Engineer: The target is large ribosomal subunit protein uL22 from Bdellovibrio bacteriovorus: MEVKASLKYARVGAQKARLVADLVRGKDVNEAVKTLTFLNKKTAGMVKKLIESAVANAEYKKVMDVDSLYVKAIWVDQGPVLKRFRPRAQGRAFGVRKKTSHINVVLEEK

The starting binder is a nanobody of 124 residues: QVQLQESGGGLVQAGGSLRLSCAASGRTDSARLMGWFRQAPGKEREFVAAVYLVLPRTYYADSVKGRFTISRDNAKNTVFLQMNSLKPEDTAVYYCAGIRPRYRDLSEARVLYWGKGTQVTVSS

Folding the sequences together gives this model.
């Protein structure tokens, strides 16, 4: 029995997000959240909240044992690049690219 | 071995408040939640509230929802029970417990270790 969650348009590049995703793949949800909490990174906080959202979905359904859930799959798709402009001291606008990504998680009962 | 030390019990008038604390020492790796049970004289011990040690989730018995709040301080391995709007029916010995639930079963059959209990008495 599986539960899924996604964080779309996360303000993080896919490469950075994949490094964090790799740390928790295959772990039970308690260990995954613990690992991400001690990492003390913004991207880890995003993945932590995503896993917590998936756990909440599983608990709401009341047909799954939350304490036996593990990260069956987690993957990152590249999202669109957002374009922003910043003023410069010389009076010219400067284009800034903001990478986004989509982070997906699947939890399963062991 | 895990030891649980409760504090904060006492006598209070109806409508009043108390805050219970439970400090855990030793390894609590087996339990996923810490929480509180209570036993009134002549009654069976009943679940009150619990909080996960890692996940941001809490559970409450229906009889205390909206009046009691459970919280944790993981740095101190301590769980708190804030009890507001106390009623004479809340009079009981309150036991801290380490719980390993299964399929949302939080009954005392799932309790791994107990505290010694602290008396809470609510006078009318």
């Amino acid at each position: 029995m599986e539960v899924k969650a996604s964080l779309k348009y996360a303000r993080v590049g896919a490469q950075k997000a994949r490094l964090v995703a790799d740390l928790v793949r295959g772990k039970d949800v308690n260990e995954a959240v613990k690992t991400l909490t001690f990492l003390n990174k913004k991207t880890a906080g995003m993945v932590k909240k995503l896993i917590e959202s998936a756990v909440a979905n599983a608990e709401y359904k009341k047909v799954m044992d939350v304490d036996s859930l593990y990260v069956k799959a987690i993957w990152v798709d590249q999202g669109p690049v957002l374009k922003r402009f910043r003023p410069r001291a010389q009076g010219r606008a400067f284009g800034v690219r903001k990478k986004t990504s989509h982070i997906n998680v699947v939890l399963e009962e062991k | 071995q895990v030891q649980l030390q409760e504090s904060g019990g006492g006598l209070v008038q109806a409508g009043g408040s108390l805050r219970l604390s439970c400090a855990a020492s030793g390894r609590t790796d087996s339990a996923r939640l810490m929480g509180w049970f209570r036993q009134a004289p002549g009654k069976e011990r009943e679940f009150v509230a619990a909080v996960y040690l890692v996940l941001p989730r809490t559970y409450y018995a229906d009889s205390v929802k909206g009046r009691f709040t459970i919280s944790r301080d993981n740095a101190k391995n301590t769980v708190f029970l804030q009890m507001n709007s106390l009623k004479p029916e809340d009079t009981a010995v309150y036991y801290c417990a380490g719980i390993r639930p299964r399929y949302r079963d939080l009954s005392e059959a799932r309790v791994l270790y107990w505290g010694k209990g602290t008396q809470v008495t609510v006078s009318s």

Where does it sit?

Analyst: On a patch combining helical target residues, including Asn30, Val33, Lys34, Glu52, Glu59 and Asp67, with loop residues Asp28 and Lys62 through Asp65. Numbering is sequential along each chain, with no antibody scheme. All the structures and binding changes here are computed predictions, with no measurement behind them.

Engineer: What does R32K do in the binder's CDR1? Arg32 forms a salt bridge with target Asp28 and rests against Asn30.

Analyst: Predicted affinity decreases, and the mutant has no reliable pose. Lysine keeps the charge, so the site may need arginine's longer reach or its broad guanidinium group, which can donate several hydrogen bonds.

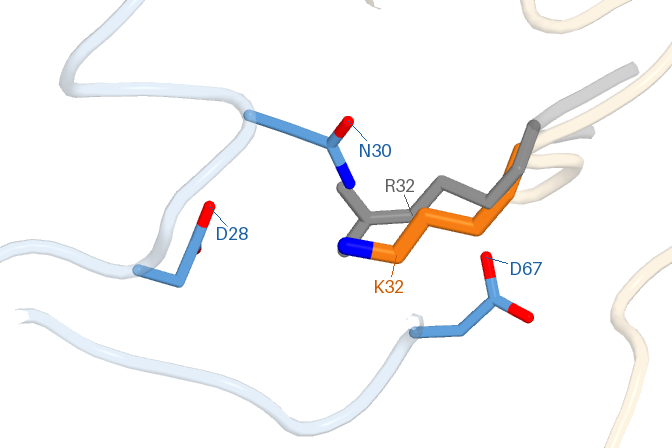
Binder mutation R32K near target Asp28, Asn30 and Asp67, with the old side chain gray, the new one orange and target residues blue. Here and below, any dashes link polar atoms that lie close in one sampled model; the discussion ignores those that don't recur across predictions.

Engineer: What about Y52S/Y103N? In CDR2, Tyr52 hydrogen-bonds to target Asp67 and lies against it, while Tyr103 in CDR3 leans on target Asp65.

Analyst: The pair is predicted to diminish binding, and its placement is uncertain. Two large rings give way to small polar groups, but this mutant alone cannot say which loss matters.

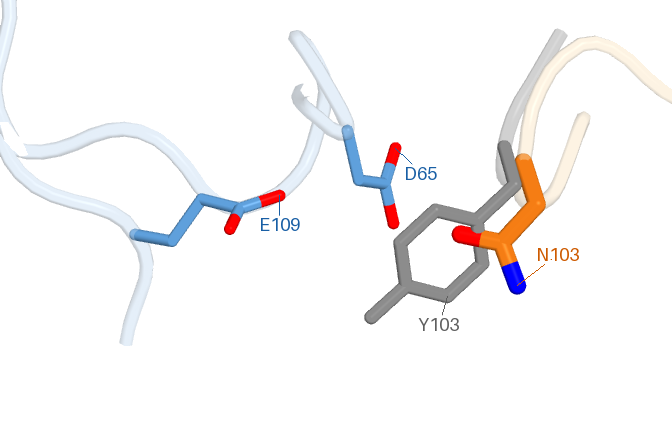
Y103N, overlaid on the earlier design's pose, with target Asp65 and Glu109.

Engineer: And Y103N alone, replacing just the ring against target Asp65?

Analyst: Predicted affinity increases, making this the current lead. Asn103 makes a backbone hydrogen bond with target Asp65. Binder Arg32 gains a salt bridge to target Asp67, while binder Arg104 loses one to target Glu59. The smaller residue may let the loop settle differently. This also points to Y52S as the liability in the pair.

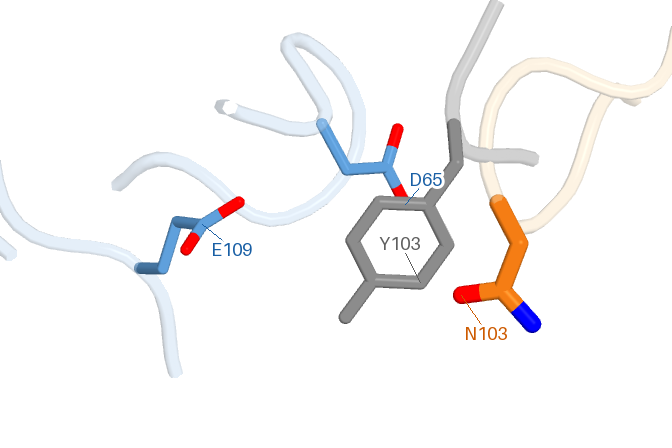
Y103N beside target Asp65 and Glu109.

Engineer: Binder Ala109, in CDR3, has no lasting contact with the target. How does A109S fare?

Analyst: Predicted affinity is essentially unchanged, so the current lead stays. Serine makes no lasting contact either, and its hydroxyl apparently has little to offer here.

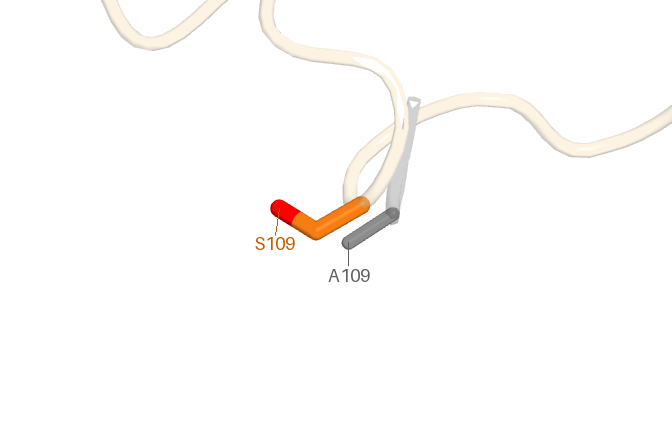
A109S, with no target residue near enough to show.

Engineer: Binder Leu33, in CDR1, also lacks a steady contact. What happens with L33A?

Analyst: It is predicted to diminish binding. Alanine stays clear of the target too, but other contacts shift. Binder Arg32 and Pro101 lose target Asp67, binder Arg57 picks up Asp67 and Val66, and binder Leu55 reaches target Val29. The effect seems indirect, and the contacts do not fully explain it.

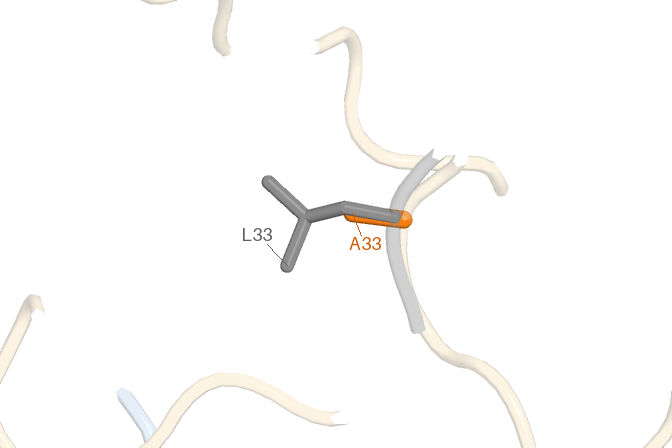
L33A, with no target residue within drawing range.

Engineer: Binder Tyr52 hydrogen-bonds to target Asp67 and presses against it. What does Y52R do?

Analyst: Predicted affinity decreases sharply, and no dependable pose emerges. Arginine beside aspartate sounds attractive, but this lead already has Arg32 on that aspartate and Arg57 in the same loop as position 52. Another positive charge may crowd them while sacrificing the tyrosine's contacts.

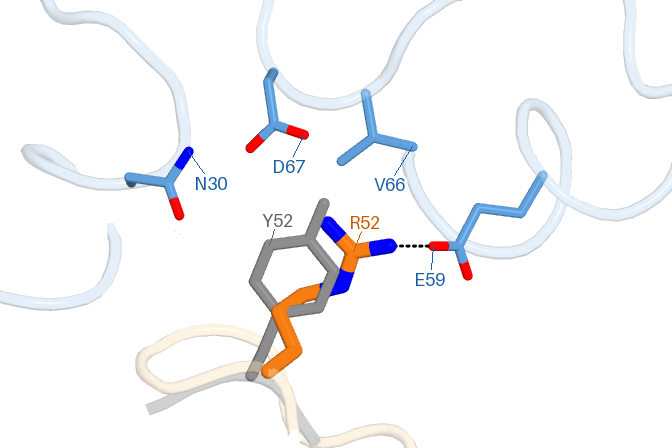
Y52R with target Asn30, Glu59, Val66 and Asp67.

Engineer: Consider V54T/R57I in CDR2. Val54 nestles against target Asn30, Val33 and Lys34, and Arg57 lies along target Glu59, forming a salt bridge.

Analyst: Together they are predicted to boost binding, and both enter the current lead. Thr54 trades valine's packing for a hydrogen bond to target Asn30, and Ile57 touches target Glu59 and Val66. Binder Leu55 reaches target Val55, and binder Arg104 regains its bridge to Glu59. That acid thus keeps a charged partner, though the pair does not show which mutation helps.

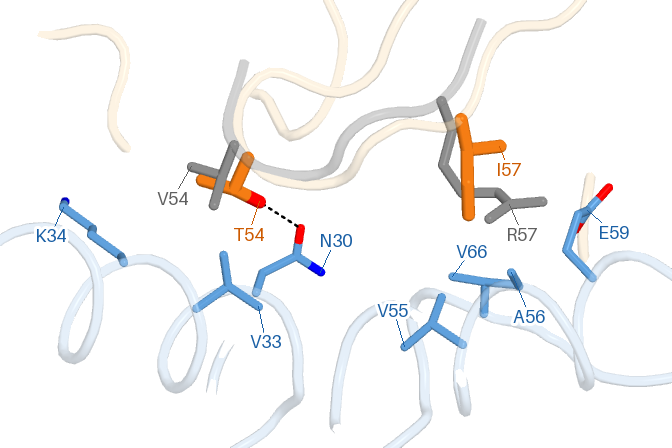
V54T/R57I among target Asn30, Val33, Lys34, Val55, Ala56, Glu59 and Val66.

Engineer: What about R104M in CDR3? Besides bridging to target Glu59, Arg104 hydrogen-bonds to the Met64 backbone and lies against Lys62, close to its like charge.

Analyst: Predicted affinity decreases. Met104 merely rests on target Asp65. Methionine removes the repulsion but can supply neither the salt bridge nor that hydrogen bond, which probably outweigh it.

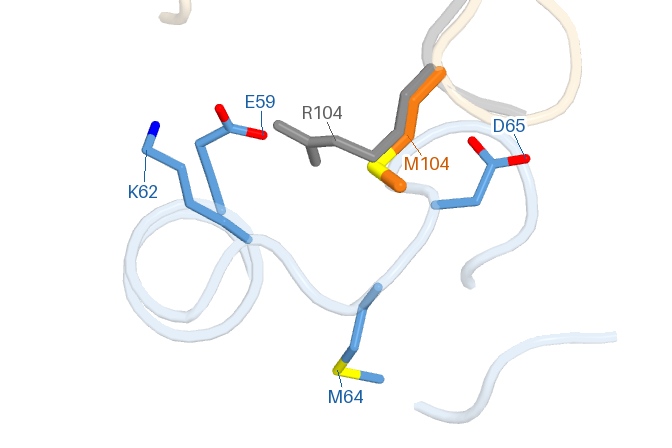
R104M with target Glu59, Lys62, Met64 and Asp65.

Engineer: Binder Arg32 now forms salt bridges with target Asp28, Glu31 and Asp67, and also touches Asn30. How does R32V compare?

Analyst: It is predicted to diminish binding greatly. Val32 retains only target Asn30, and binder Leu55 loses target Val33. A short hydrocarbon cannot pair with this cluster of acids. Given the lysine result, both arginine's charge and its shape seem to count.

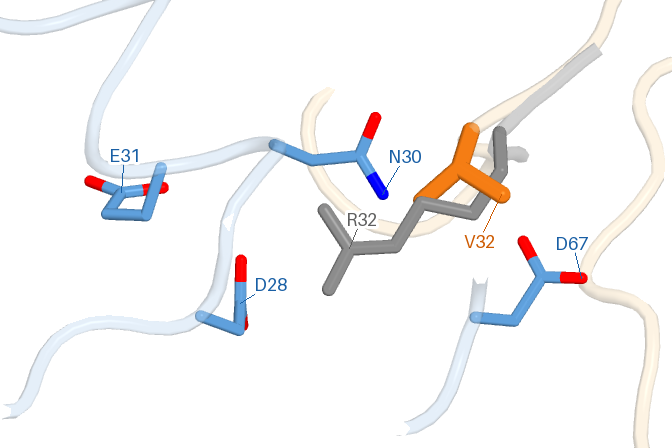
R32V with target Asp28, Asn30, Glu31 and Asp67.

Engineer: In CDR2, binder Leu55 sits against target Asn30, Val33 and Val55. What comes of L55V?

Analyst: A large decrease in predicted affinity, with no trustworthy pose. Valine is still hydrophobic, but it is shorter and branches next to the backbone, so it may fail to fill the space by the target's valines.

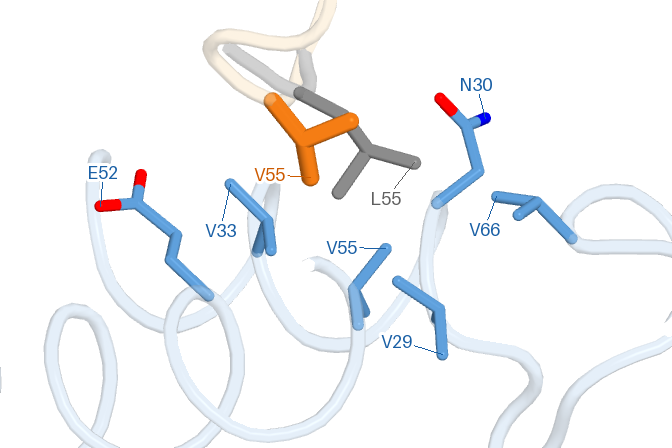
L55V with target Val29, Asn30, Val33, Glu52, Val55 and Val66.

Engineer: And L55N/Y59F? That changes the same leucine along with binder Tyr59, which lies against target Glu59 and hydrogen-bonds to it.

Analyst: Here too predicted affinity decreases steeply, and the binder cannot be placed with confidence. Asparagine would bring a polar amide to a largely nonpolar spot, and phenylalanine lacks the hydroxyl for the hydrogen bond. Either could be responsible.

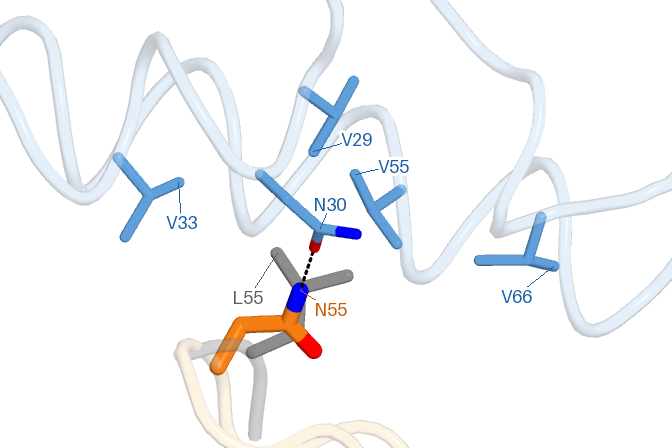
L55N with target Val29, Asn30, Val33, Val55 and Val66.

Engineer: How about L55I/R100E? Leu55 has those same three neighbors, and Arg100 in CDR3 forms a salt bridge with target Asp67.

Analyst: This mutant is predicted to diminish binding substantially. Ile55 keeps only target Val33, and Glu100 has no stable contact. Binder Arg32 gains a hydrogen bond to the target's Asp67 backbone but leaves Asn30, and binder Arg104 loses its bond to the Met64 backbone. Isoleucine's branching may fit poorly, and glutamate may be repelled by Asp67, but their shares cannot be separated.

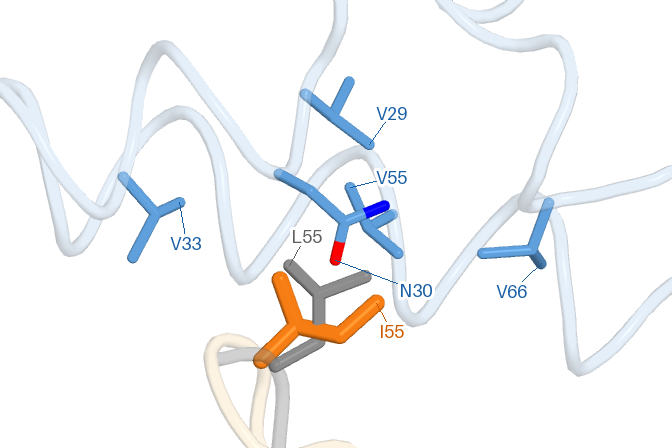
L55I with target Val29, Asn30, Val33, Val55 and Val66.

Engineer: In the current lead, binder Tyr52 only grazes target Asn30, Val66 and Asp67. What does Y52R do in this setting?

Analyst: Predicted affinity holds about level, and the lead keeps tyrosine. Arg52 bridges to target Asp67 and touches Val66. Meanwhile binder Arg32 loses its bridge to target Asp28, binder Leu55 loses Val33, and binder Pro101 loses Asp67, so gains and losses plausibly cancel. The earlier penalty may vanish because Arg57 is gone and the tyrosine now contributes less.

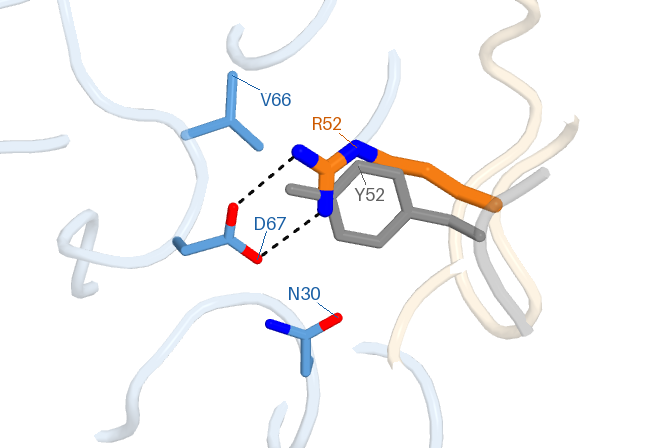
Y52R with target Asn30, Val66 and Asp67.

Engineer: Binder Thr54 hydrogen-bonds to target Asn30. What does T54V, restoring the starting residue, do?

Analyst: It is predicted to boost binding and becomes the current lead. Val54 again fits against target Asn30, Val33 and Lys34, and binder Leu55 shifts from target Val55 to Val29. Nonpolar packing seems worth more here than one hydrogen bond. With threonine gone, the earlier pair's gain can be traced to R57I.

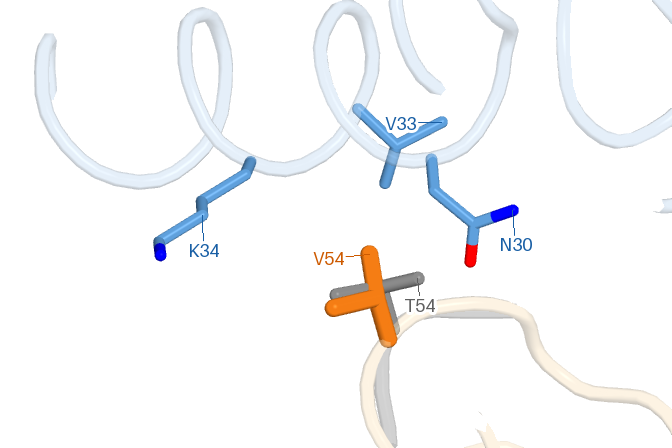
T54V with target Asn30, Val33 and Lys34.

Engineer: What about R100G, at the binder arginine that bridges to target Asp67?

Analyst: Predicted affinity decreases. Gly100 makes no persistent contact. Binder Tyr52 and the backbone of binder Arg102 hydrogen-bond to Asp67 instead, and binder Arg104's charge moves away from target Lys62. These changes apparently do not make up for the salt bridge, and glycine may also loosen the loop.

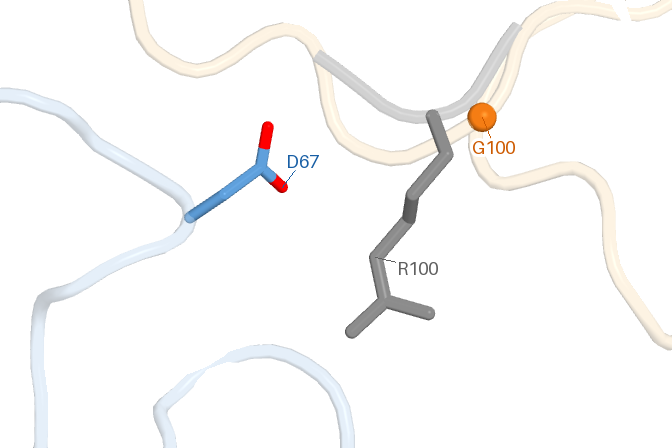
R100G beside target Asp67.

Engineer: And L33A/A109S together? Neither binder Leu33 nor Ala109 steadily touches the target.

Analyst: There is no appreciable change in predicted affinity, so neither is kept. The new residues also stay off the target. Around target Asp67, binder Arg32 gains a backbone hydrogen bond and Tyr52 makes contact, while Arg100 and Pro101 let go. Binder Leu55 also loses target Asn30. Why L33A costs nothing here is unclear, since both its partner mutation and the lead differ from before.

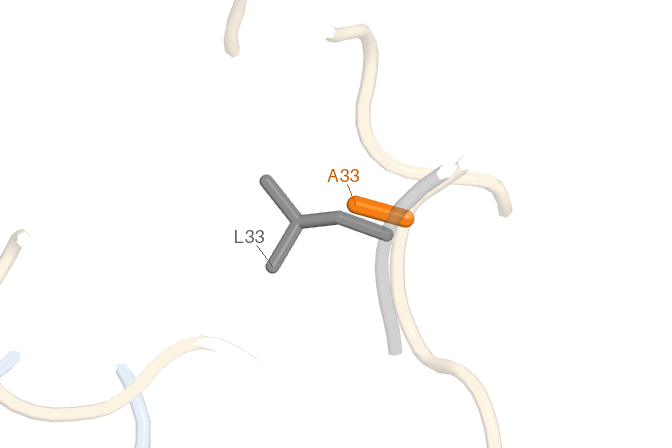
L33A, without any target residue close enough to appear.

Engineer: Which design comes out best overall?

Analyst: The current lead, which is the starting nanobody with R57I/Y103N: QVQLQESGGGLVQAGGSLRLSCAASGRTDSARLMGWFRQAPGKEREFVAAVYLVLPITYYADSVKGRFTISRDNAKNTVFLQMNSLKPEDTAVYYCAGIRPRNRDLSEARVLYWGKGTQVTVSS

Its predicted affinity is far higher than the start's, and its modelled interface is moderately confident.

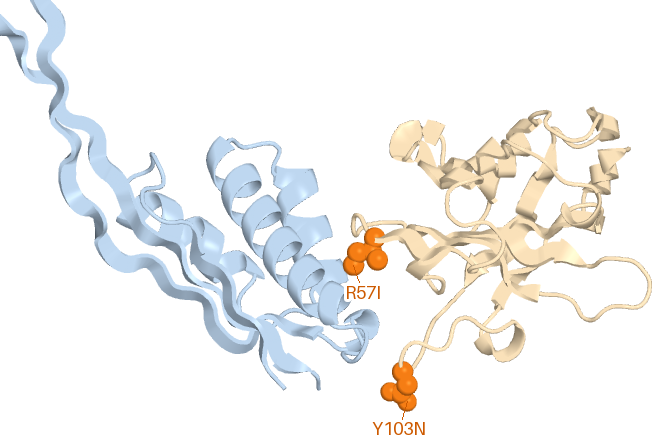
The final complex, with the target pale blue, the binder pale orange and side chains that differ from the start as orange spheres.

Engineer: So what does this target want from a binder?

Analyst: The predictions favor arginines at particular acids: binder Arg32 at target Asp28 and Asp67, Arg100 at Asp67, and Arg104 at Glu59 and the backbone around Met64. Beside them they favor nonpolar side chains, with binder Val54 and Leu55 covering the area around target Val33 and Asn30. Isoleucine is preferred to arginine at binder position 57, and asparagine to tyrosine at 103. Binder Pro56 on target Glu52, Tyr59 on Glu59 and Pro101 on Asp67 complete the interface, though none is changed on its own.

The predictions argue against replacing those three arginines, even with lysine at 32, and against threonine at 54 or valine at 55. They also give no reason to trade binder Tyr52 for arginine, because a nearby acid does not guarantee a gain from another positive charge.